# An antibody Fv against the strands of a UPF0345 protein

Binding an exposed set of β-strands means satisfying backbone and side-chain polar groups that would otherwise bond to water, while covering the nonpolar patches between them. That is the problem at this site on a conserved UPF0345 family protein from Gammaproteobacteria.

Target sequence: MKSIGFSSSSTGRASVGVMVEGEYTFSTAEPEEMTVISGALNVLLPDATDWQVYEAGSVFNVPGHSEFHLQVAEPTSYLCRYL

Starting Fv: VH: EVQLVQSGAEVKKPGASVKVSCKASGYTFTKHSMHWVRQAPGQGLEWIGGIWPRKGYTIYRRKFQGRVTMTADTSTSTVYMELSSLRSEDTAVYYCARHNGTGLDYWGQGTLVTVSS VL: DVQVTQSPSSLSASVGDRVTITCRSSQSHFGPRPGDWLSWYLHKPGKAPQLLIYEASKRASGVPDRFSGSGSGTDFTLTISSLQPEDFATYYCMQSDEFPITFGQGTKVEIK

The predicted pose of the binder on its target:
């Protein structure tokens, strides 16, 4: 996984990146808004009952002070906004 | 107040298994992951793995994959770590610790596991 | 996996000294704030580790203000502004932004 962090008036604090195939687990400090740009993410959120696939154009939110799990079947790009 | 209380010290022979418990109180058990960290004599801290109690999702450090099992009992707010095929280098103090999203904020008192022939 | 490396591995200091310990990550982490995933722990023999600093710079509850953290990206620092007798211990940095969780090797702070 590779990512670049930045801040702008249109996004606030954000990061953009690419995940290759694999499984990932990330921690959150602040709530996050994840936007899938290309590819797809299979996501288990802390409050979810089951895994949910998010395809390109999809947006999902992750609560702060938590962790979320991802399964990535193909290279997938994303934008993360920190709320 | 958050408390994590671990089971007592264990002495085991090589090849045996050990199961250490960690009972949590003072917070909503299913809202935080629980992690196990050990320290062998003269060594630093080593993360073993973690469990997300709500769904029982687990992540293990690669070197422990296949020898460690973590489980959670939400009815008793207790996490268990079982380590099998014990070797002398598994002699360590084993800690449970709660993750708050960015750090391990509360720790159990530690459980000494001694593996000797 | 993300590796974190501490420096120095040990140091000798006197009560009242300023002590600085560094932690370097093998990859840059761009969380909501610089170093959100980095935390610092104090560990004494026979006791559980104690969280000192989380999110690179936030002091945990009950931690004296002589402890401060700073840094972002790959380089992070724990500073003890005036070392006290109870501060002689081993200090660890830890990352947990991306699993597996990894600890630094530790820095032992000894009395001179």
């Amino acid at each position: 996984m590779k990512s670049i962090g930045f801040s702008s008036s249109s996004t606030g604090r954000a990061s953009v990146g690419v995940m290759v195939e694999g499984e990932y687990t990330f921690s959150t400090a602040e709530p996050e808004e994840m936007t899938v740009i290309s590819g797809a993410l299979n996501v288990l959120l802390p409050d979810a009952t089951d895994w949910q696939v998010y395809e390109a154009g999809s947006v999902f939110n992750v609560p702060g002070h938590s962790e979320f799990h991802l399964q990535v079947a193909e290279p997938t790009s994303y934008l993360c906004r920190y709320l | 107040e958050v408390q994590l209380v671990q089971s007592g010290a264990e002495v085991k022979k090589p090849g045996a298994s050990v199961k250490v418990s960690c009972k949590a109180s003072g917070y909503t058990f299913t809202k935080h992951s629980m992690h196990w960290v050990r320290q062998a004599p003269g060594q630093g801290l080593e993360w073993i793995g973690g469990i997300w109690p709500r769904k029982g999702y687990t992540i293990y450090r690669r070197k422990f994959q296949g020898r460690v099992t973590m489980t959670a009992d939400t009815s008793t707010s207790t996490v268990y770590m079982e380590l099998s095929s014990l070797r002398s280098e598994d002699t360590a103090v084993y800690y449970c610790a709660r993750h708050n999203g960015t750090g391990l904020d509360y720790w159990g008192q530690g459980t000494l596991v001694t593996v000797s022939s | 996996d993300v590796q974190v490396t501490q420096s120095p591995s040990s140091l000798s200091a006197s009560v009242g000294d300023r002590v600085t310990i560094t932690c370097r990550s093998s990859q840059s982490h761009f969380g909501p704030r610089p170093g959100d995933w980095l935390s610092w722990y104090l560990h004494k023999p026979g006791k559980a580790p104690q969280l000192l600093i989380y999110e690179a710079s936030k002091r945990a509850s009950g931690v004296p203000d002589r402890f401060s953290g700073s840094g972002s990206g790959t380089d992070f620092t724990l500073t003890i502004s005036s070392l006290q007798p109870e501060d002689f211990a081993t200090y660890y940095c830890m990352q947990s932004d991306e699993f597996p969780i990894t600890f630094g090797q530790g820095t032992k702070v000894e009395i001179k």

All structures and effects on binding here come from computation, not experiment. Numbering is sequential along each chain and follows no antibody scheme. Each round tests a mutation against the parent sequence, the best design so far.

## Contacts across both chains

Round 1 puts tyrosine in place of light-chain Phe30, which according to the model leaves binding unaffected. The CDR-L1 phenylalanine rests against target Ile4, whereas tyrosine only grazes Ile4 and Gly5, so close packing here seems dispensable. Phe30 stays.

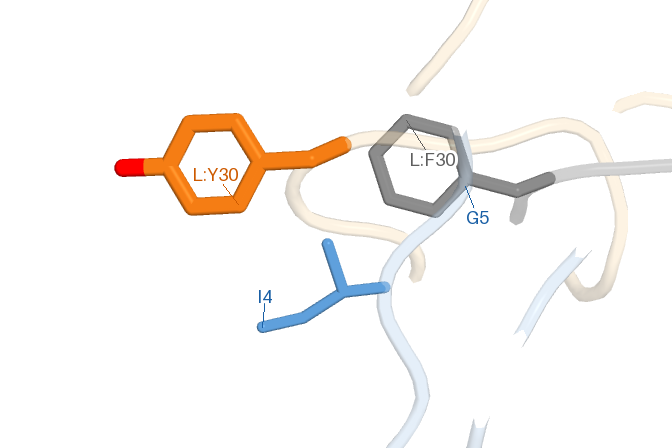
Tyrosine (orange) in place of light-chain Phe30 (gray) near target Ile4 and Gly5 (blue), with the old binder laid onto the new pose. The close-ups each come from a single predicted structure, whose polar contacts are dashed; some don't hold up in repeat predictions, and the text doesn't count them.

In round 2, introducing lysine in place of heavy-chain Arg54 keeps predicted affinity about level. This CDR-H2 arginine hydrogen-bonds to the backbone of target Pro46 and Asp47, a loop that lysine merely skims. A new contact between light-chain Pro32 and target Met1 may compensate. The parent sequence is unchanged.

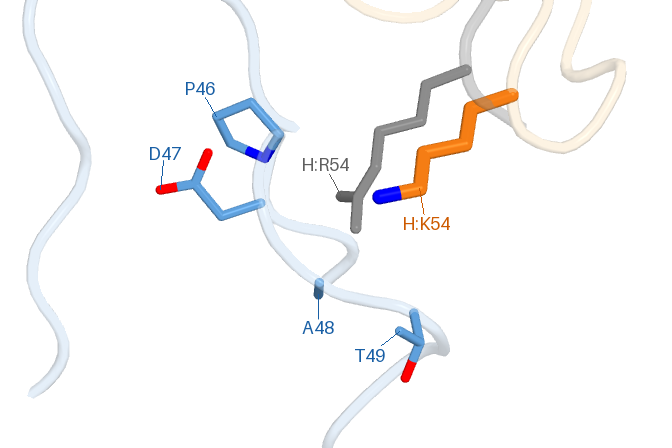
Lysine in place of heavy-chain Arg54, beside target Pro46 to Thr49.

In round 3, the predicted effect of leucine in place of light-chain Glu55 is a reduction in binding. The CDR-L2 glutamate lies against target Ala29, while leucine cannot be placed reliably, leaving the structural cause unclear.

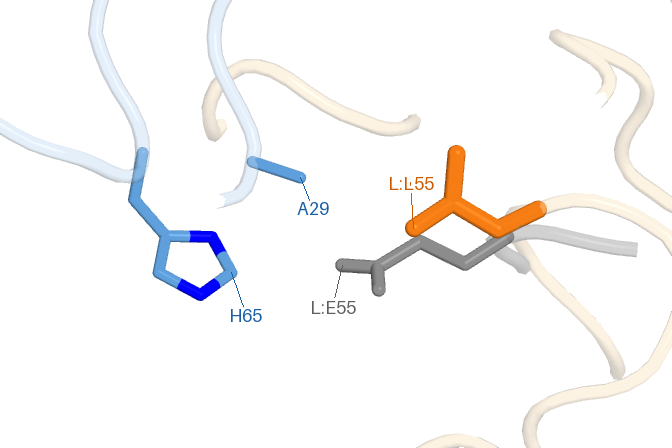
Leucine in place of light-chain Glu55, with target Ala29 and His65.

Round 4 evaluates leucine in place of heavy-chain Ile59, which neither helps nor hurts modelled binding. Moving the side-chain branch loosens contact with target Thr25, while heavy-chain Lys31 gains a salt bridge to target Asp47. The two changes may cancel, and Ile59 is retained.

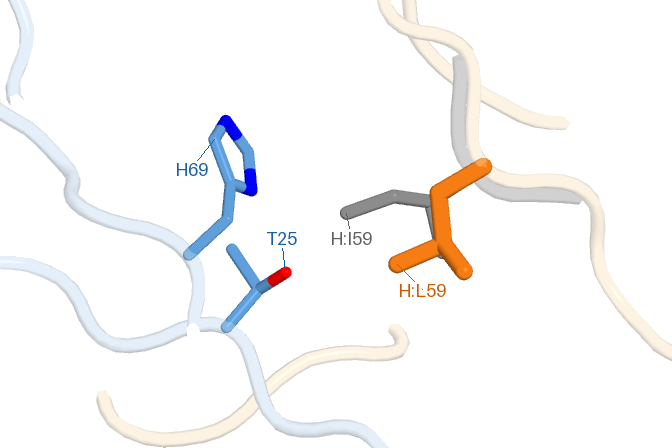
Leucine in place of heavy-chain Ile59, with target Thr25 and His69.

Round 5 tries glutamate in place of heavy-chain Tyr57, and the model shows a large decrease in binding. The tyrosine ring lies against target Trp51 and His69, whereas glutamate has no well-defined position. A carboxylate is probably a poor substitute for a broad ring beside these aromatic side chains.

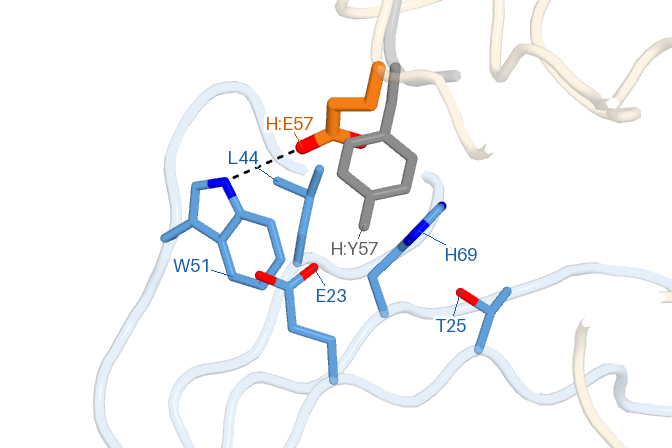
Glutamate in place of heavy-chain Tyr57, with target Leu44, Trp51 and His69.

In round 6, introducing serine in place of heavy-chain Thr102 roughly preserves predicted affinity. Without the methyl group, this CDR-H3 residue only brushes target Ala29, where threonine sits closely, and the backbone of heavy-chain Gly101 loses its hydrogen bond to target Ser27. Light-chain Arg33 meets target Tyr82, perhaps offsetting these losses. The starting design remains the parent sequence.

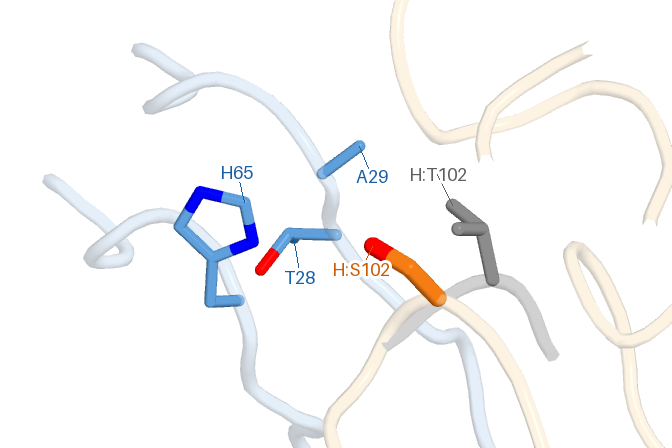
Serine in place of heavy-chain Thr102, with target Thr28, Ala29 and His65.

## The light-chain loops

In round 7, the computed effect of leucine in place of light-chain Trp37 is an improvement in binding. Tryptophan makes no consistent target contact, but leucine settles against target Ser27. Light-chain Phe30 gains a backbone hydrogen bond to target Ser3, and light-chain Arg33 reaches target Tyr82, although heavy-chain Gly101 loses its bond to Ser27. The smaller side chain may let CDR-L1 seat better. Leu37 is carried forward.

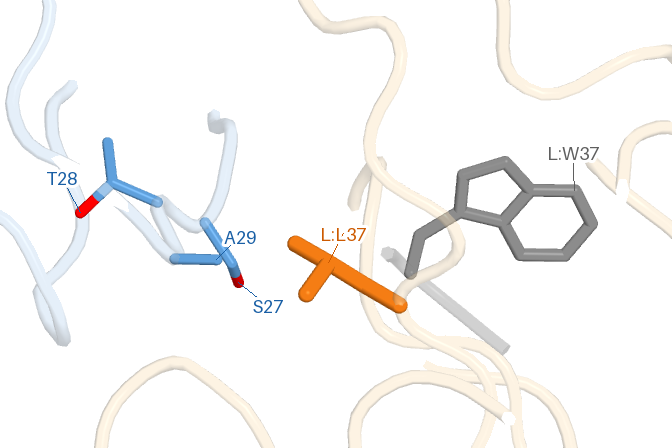
Leucine in place of light-chain Trp37, with target Ser27, Thr28 and Ala29.

Round 8 evaluates tryptophan in place of light-chain Glu55, which hurts predicted binding. The ring keeps the contact with target Ala29 and adds target Glu30, but light-chain Phe30 loses its bond to target Ser3 and heavy-chain Lys55 leaves target Leu44. Since leucine also fares worse, this position may prefer a polar or acidic group to a hydrophobic one.

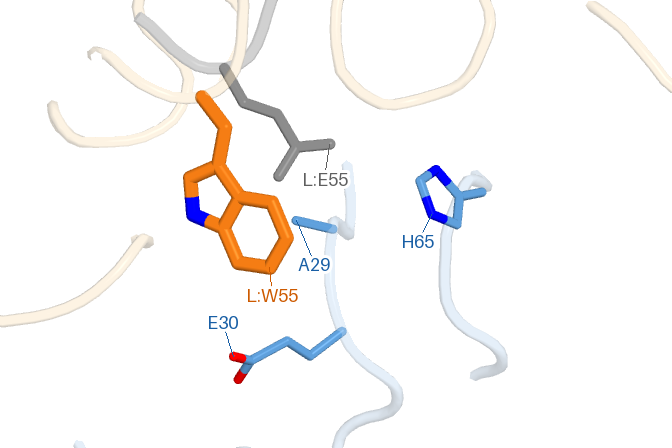
Tryptophan in place of light-chain Glu55, with target Ala29, Glu30 and His65.

Round 9 puts isoleucine in place of light-chain Glu98, which according to the model increases binding. Both residues lean on target Phe26 from CDR-L3, but a hydrocarbon presumably covers that ring without the cost of stripping water from a charge. Light-chain Gly31 gains a backbone hydrogen bond to target Tyr78 as light-chain Phe30 loses its own to target Ser3. Ile98 joins the parent sequence.

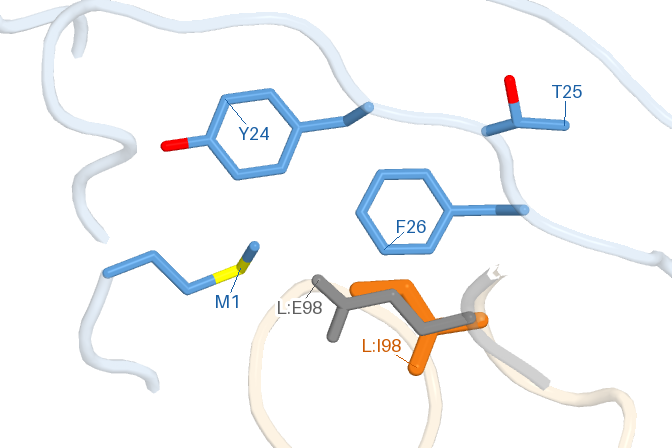
Isoleucine in place of light-chain Glu98, with target Met1, Tyr24, Thr25 and Phe26.

In round 10, introducing aspartate in place of light-chain His29 leaves expected affinity much the same. Histidine has no stable partner on the target, while aspartate makes a backbone hydrogen bond to target Ser3. That bond may simply replace one to water, and the mutation is not kept.

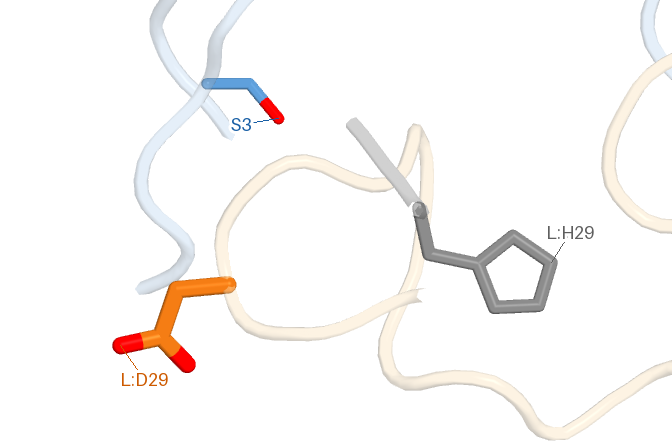
Aspartate in place of light-chain His29 near target Ser3, with the old binder overlaid on the new pose.

In round 11, the effect of glycine in place of light-chain Pro32 is reduced binding in the model. Proline nestles against target Phe26, Tyr78 and Cys80, and its backbone bonds to target Tyr82. Glycine makes only glancing contacts, and light-chain Gly31 switches its backbone bond from Tyr78 to target Gly5. The proline ring likely supplies both nonpolar surface and loop rigidity.

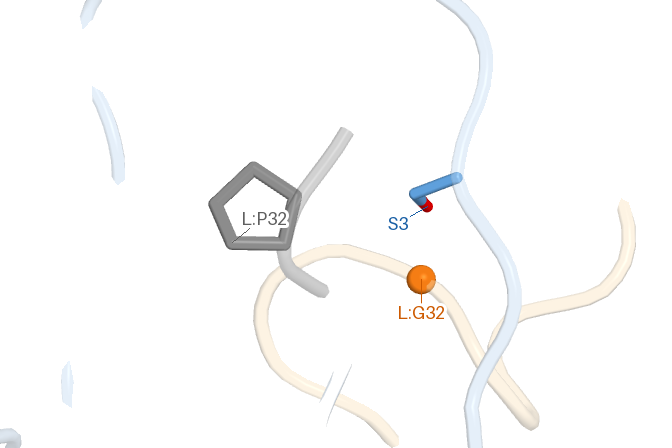
Glycine in place of light-chain Pro32 near target Ser3, with the old binder overlaid on the new pose.

## The heavy-chain loops

Round 12 evaluates valine in place of heavy-chain Gly101, which severely hurts predicted binding. Glycine lies lightly along target Ser27, Thr28 and His65 to Glu67. Valine presses on Thr28, His65 and Ser66, but heavy-chain His99, heavy-chain Thr102 and light-chain Leu37 lose their packing against target Glu67, Ala29 and Thr28, respectively. The added bulk seems to wedge the surfaces apart.

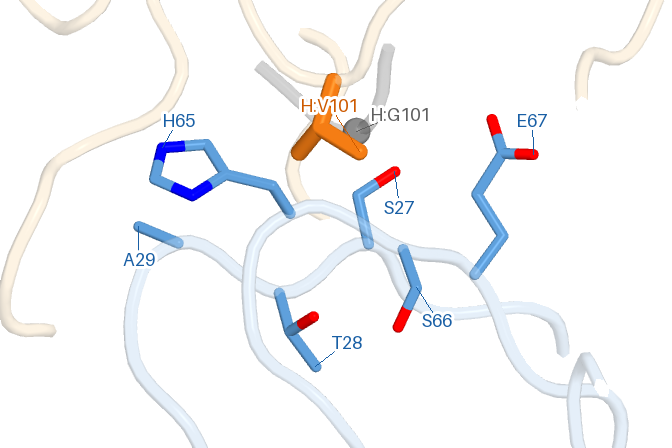
Valine in place of heavy-chain Gly101, with target Ser27 to Ala29 and His65 to Glu67.

Round 13 tries histidine in place of heavy-chain Asn100, and modelled binding decreases. Histidine sits against target His65, which asparagine hardly reaches. However, light-chain Gly31 and Arg33 lose hydrogen bonds, light-chain Pro32 leaves target Tyr78, and Arg33 approaches the like charge of target Arg13. These shifts apparently outweigh the local gain.

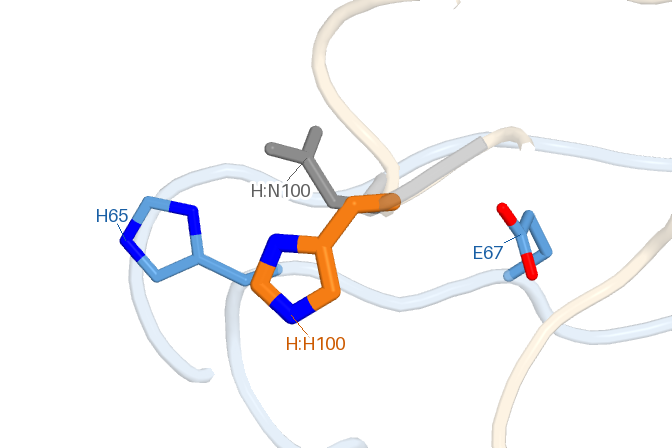
Histidine in place of heavy-chain Asn100, with target His65 and Glu67.

In round 14, introducing serine in place of heavy-chain Trp52 sharply lowers predicted affinity. Tryptophan covers target Thr25, Glu67 and His69 and hydrogen-bonds to Glu67, a combination that serine appears too small to supply. Heavy-chain His35 picks up a bond to Glu67, but light-chain Arg33 loses one to the backbone of target Ser27.

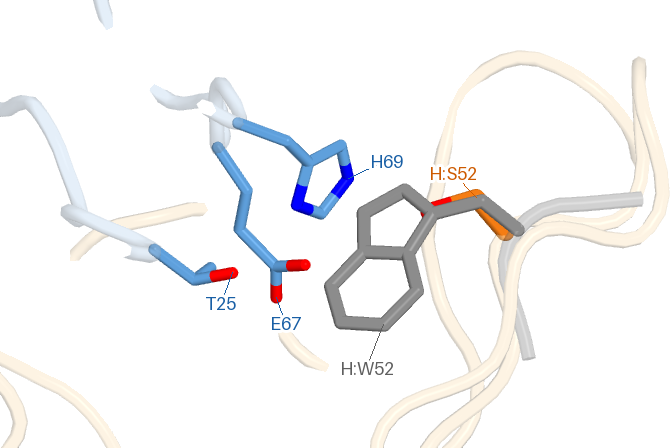
Serine in place of heavy-chain Trp52, with target Thr25, Glu67 and His69.

In round 15, the computed effect of serine in place of heavy-chain Lys55 is a large improvement in binding. Lysine contacts target Leu44 and Thr49, bonds to the Thr49 backbone and forms a salt bridge with target Asp50. Serine keeps only Leu44, so the contacts do not explain the gain. Ordering and desolvating a long lysine may cost more than its bonds return. Ser55 enters the parent sequence.

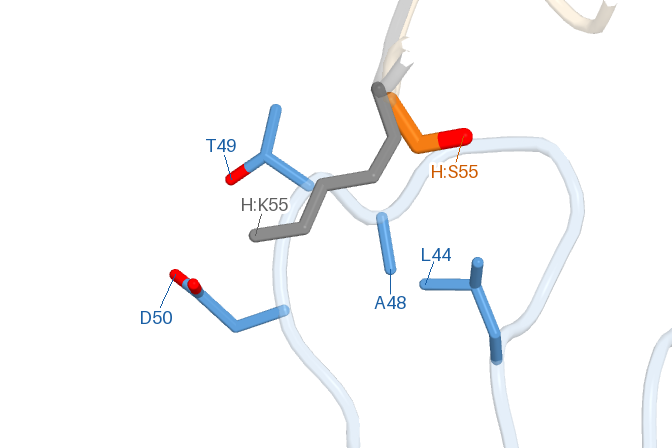
Serine in place of heavy-chain Lys55, with target Leu44, Ala48, Thr49 and Asp50.

Round 16 evaluates glutamine in place of heavy-chain Asn100, which hurts modelled binding. Both amides only skim target His65 and Ser66, but light-chain Pro32 and Pro34 lose their packing against target Tyr78 and Tyr82, respectively. As with histidine, a larger residue here may disturb how CDR-L1 sits. Asn100 stays.

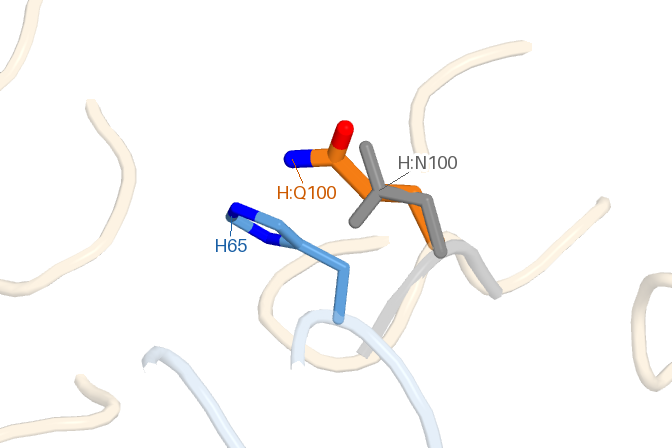
Glutamine in place of heavy-chain Asn100, with target His65.

## The whole interface

The best design comes from round 15 and carries light-chain Leu37, light-chain Ile98 and heavy-chain Ser55. It is predicted to bind far better than the start, and its interface is modelled with confidence.

Final Fv: VH: EVQLVQSGAEVKKPGASVKVSCKASGYTFTKHSMHWVRQAPGQGLEWIGGIWPRSGYTIYRRKFQGRVTMTADTSTSTVYMELSSLRSEDTAVYYCARHNGTGLDYWGQGTLVTVSS VL: DVQVTQSPSSLSASVGDRVTITCRSSQSHFGPRPGDLLSWYLHKPGKAPQLLIYEASKRASGVPDRFSGSGSGTDFTLTISSLQPEDFATYYCMQSDIFPITFGQGTKVEIK

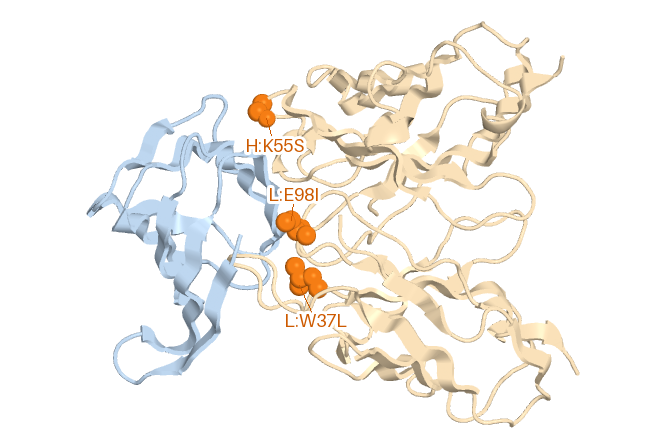
The final complex, with the target pale blue, the binder pale orange and side chains that differ from the start as orange spheres.

On the heavy chain, the predictions favor large aromatics at 52 and 57, facing target Glu67, His69 and Trp51, and a small serine at 55 beside target Leu44. They also favor a compact CDR-H3 with Asn100 and Gly101.

On the light chain, they favor nonpolar Pro32 and Ile98 around target Phe26, leucine at 37 against target Ser27, and glutamate at 55. Light-chain Ser96, Asp97 and Phe99 make backbone hydrogen bonds along target Thr25 to Ser27, and heavy-chain Ser33 and His99 bond to target Glu67, though no mutation tests these binder positions.

The predictions argue against extra bulk at heavy-chain 100 and 101, carboxylates at heavy-chain 57 and light-chain 98, and hydrophobic groups at light-chain 55. They tend to favor a new contact when the rest of the interface stays largely seated around it.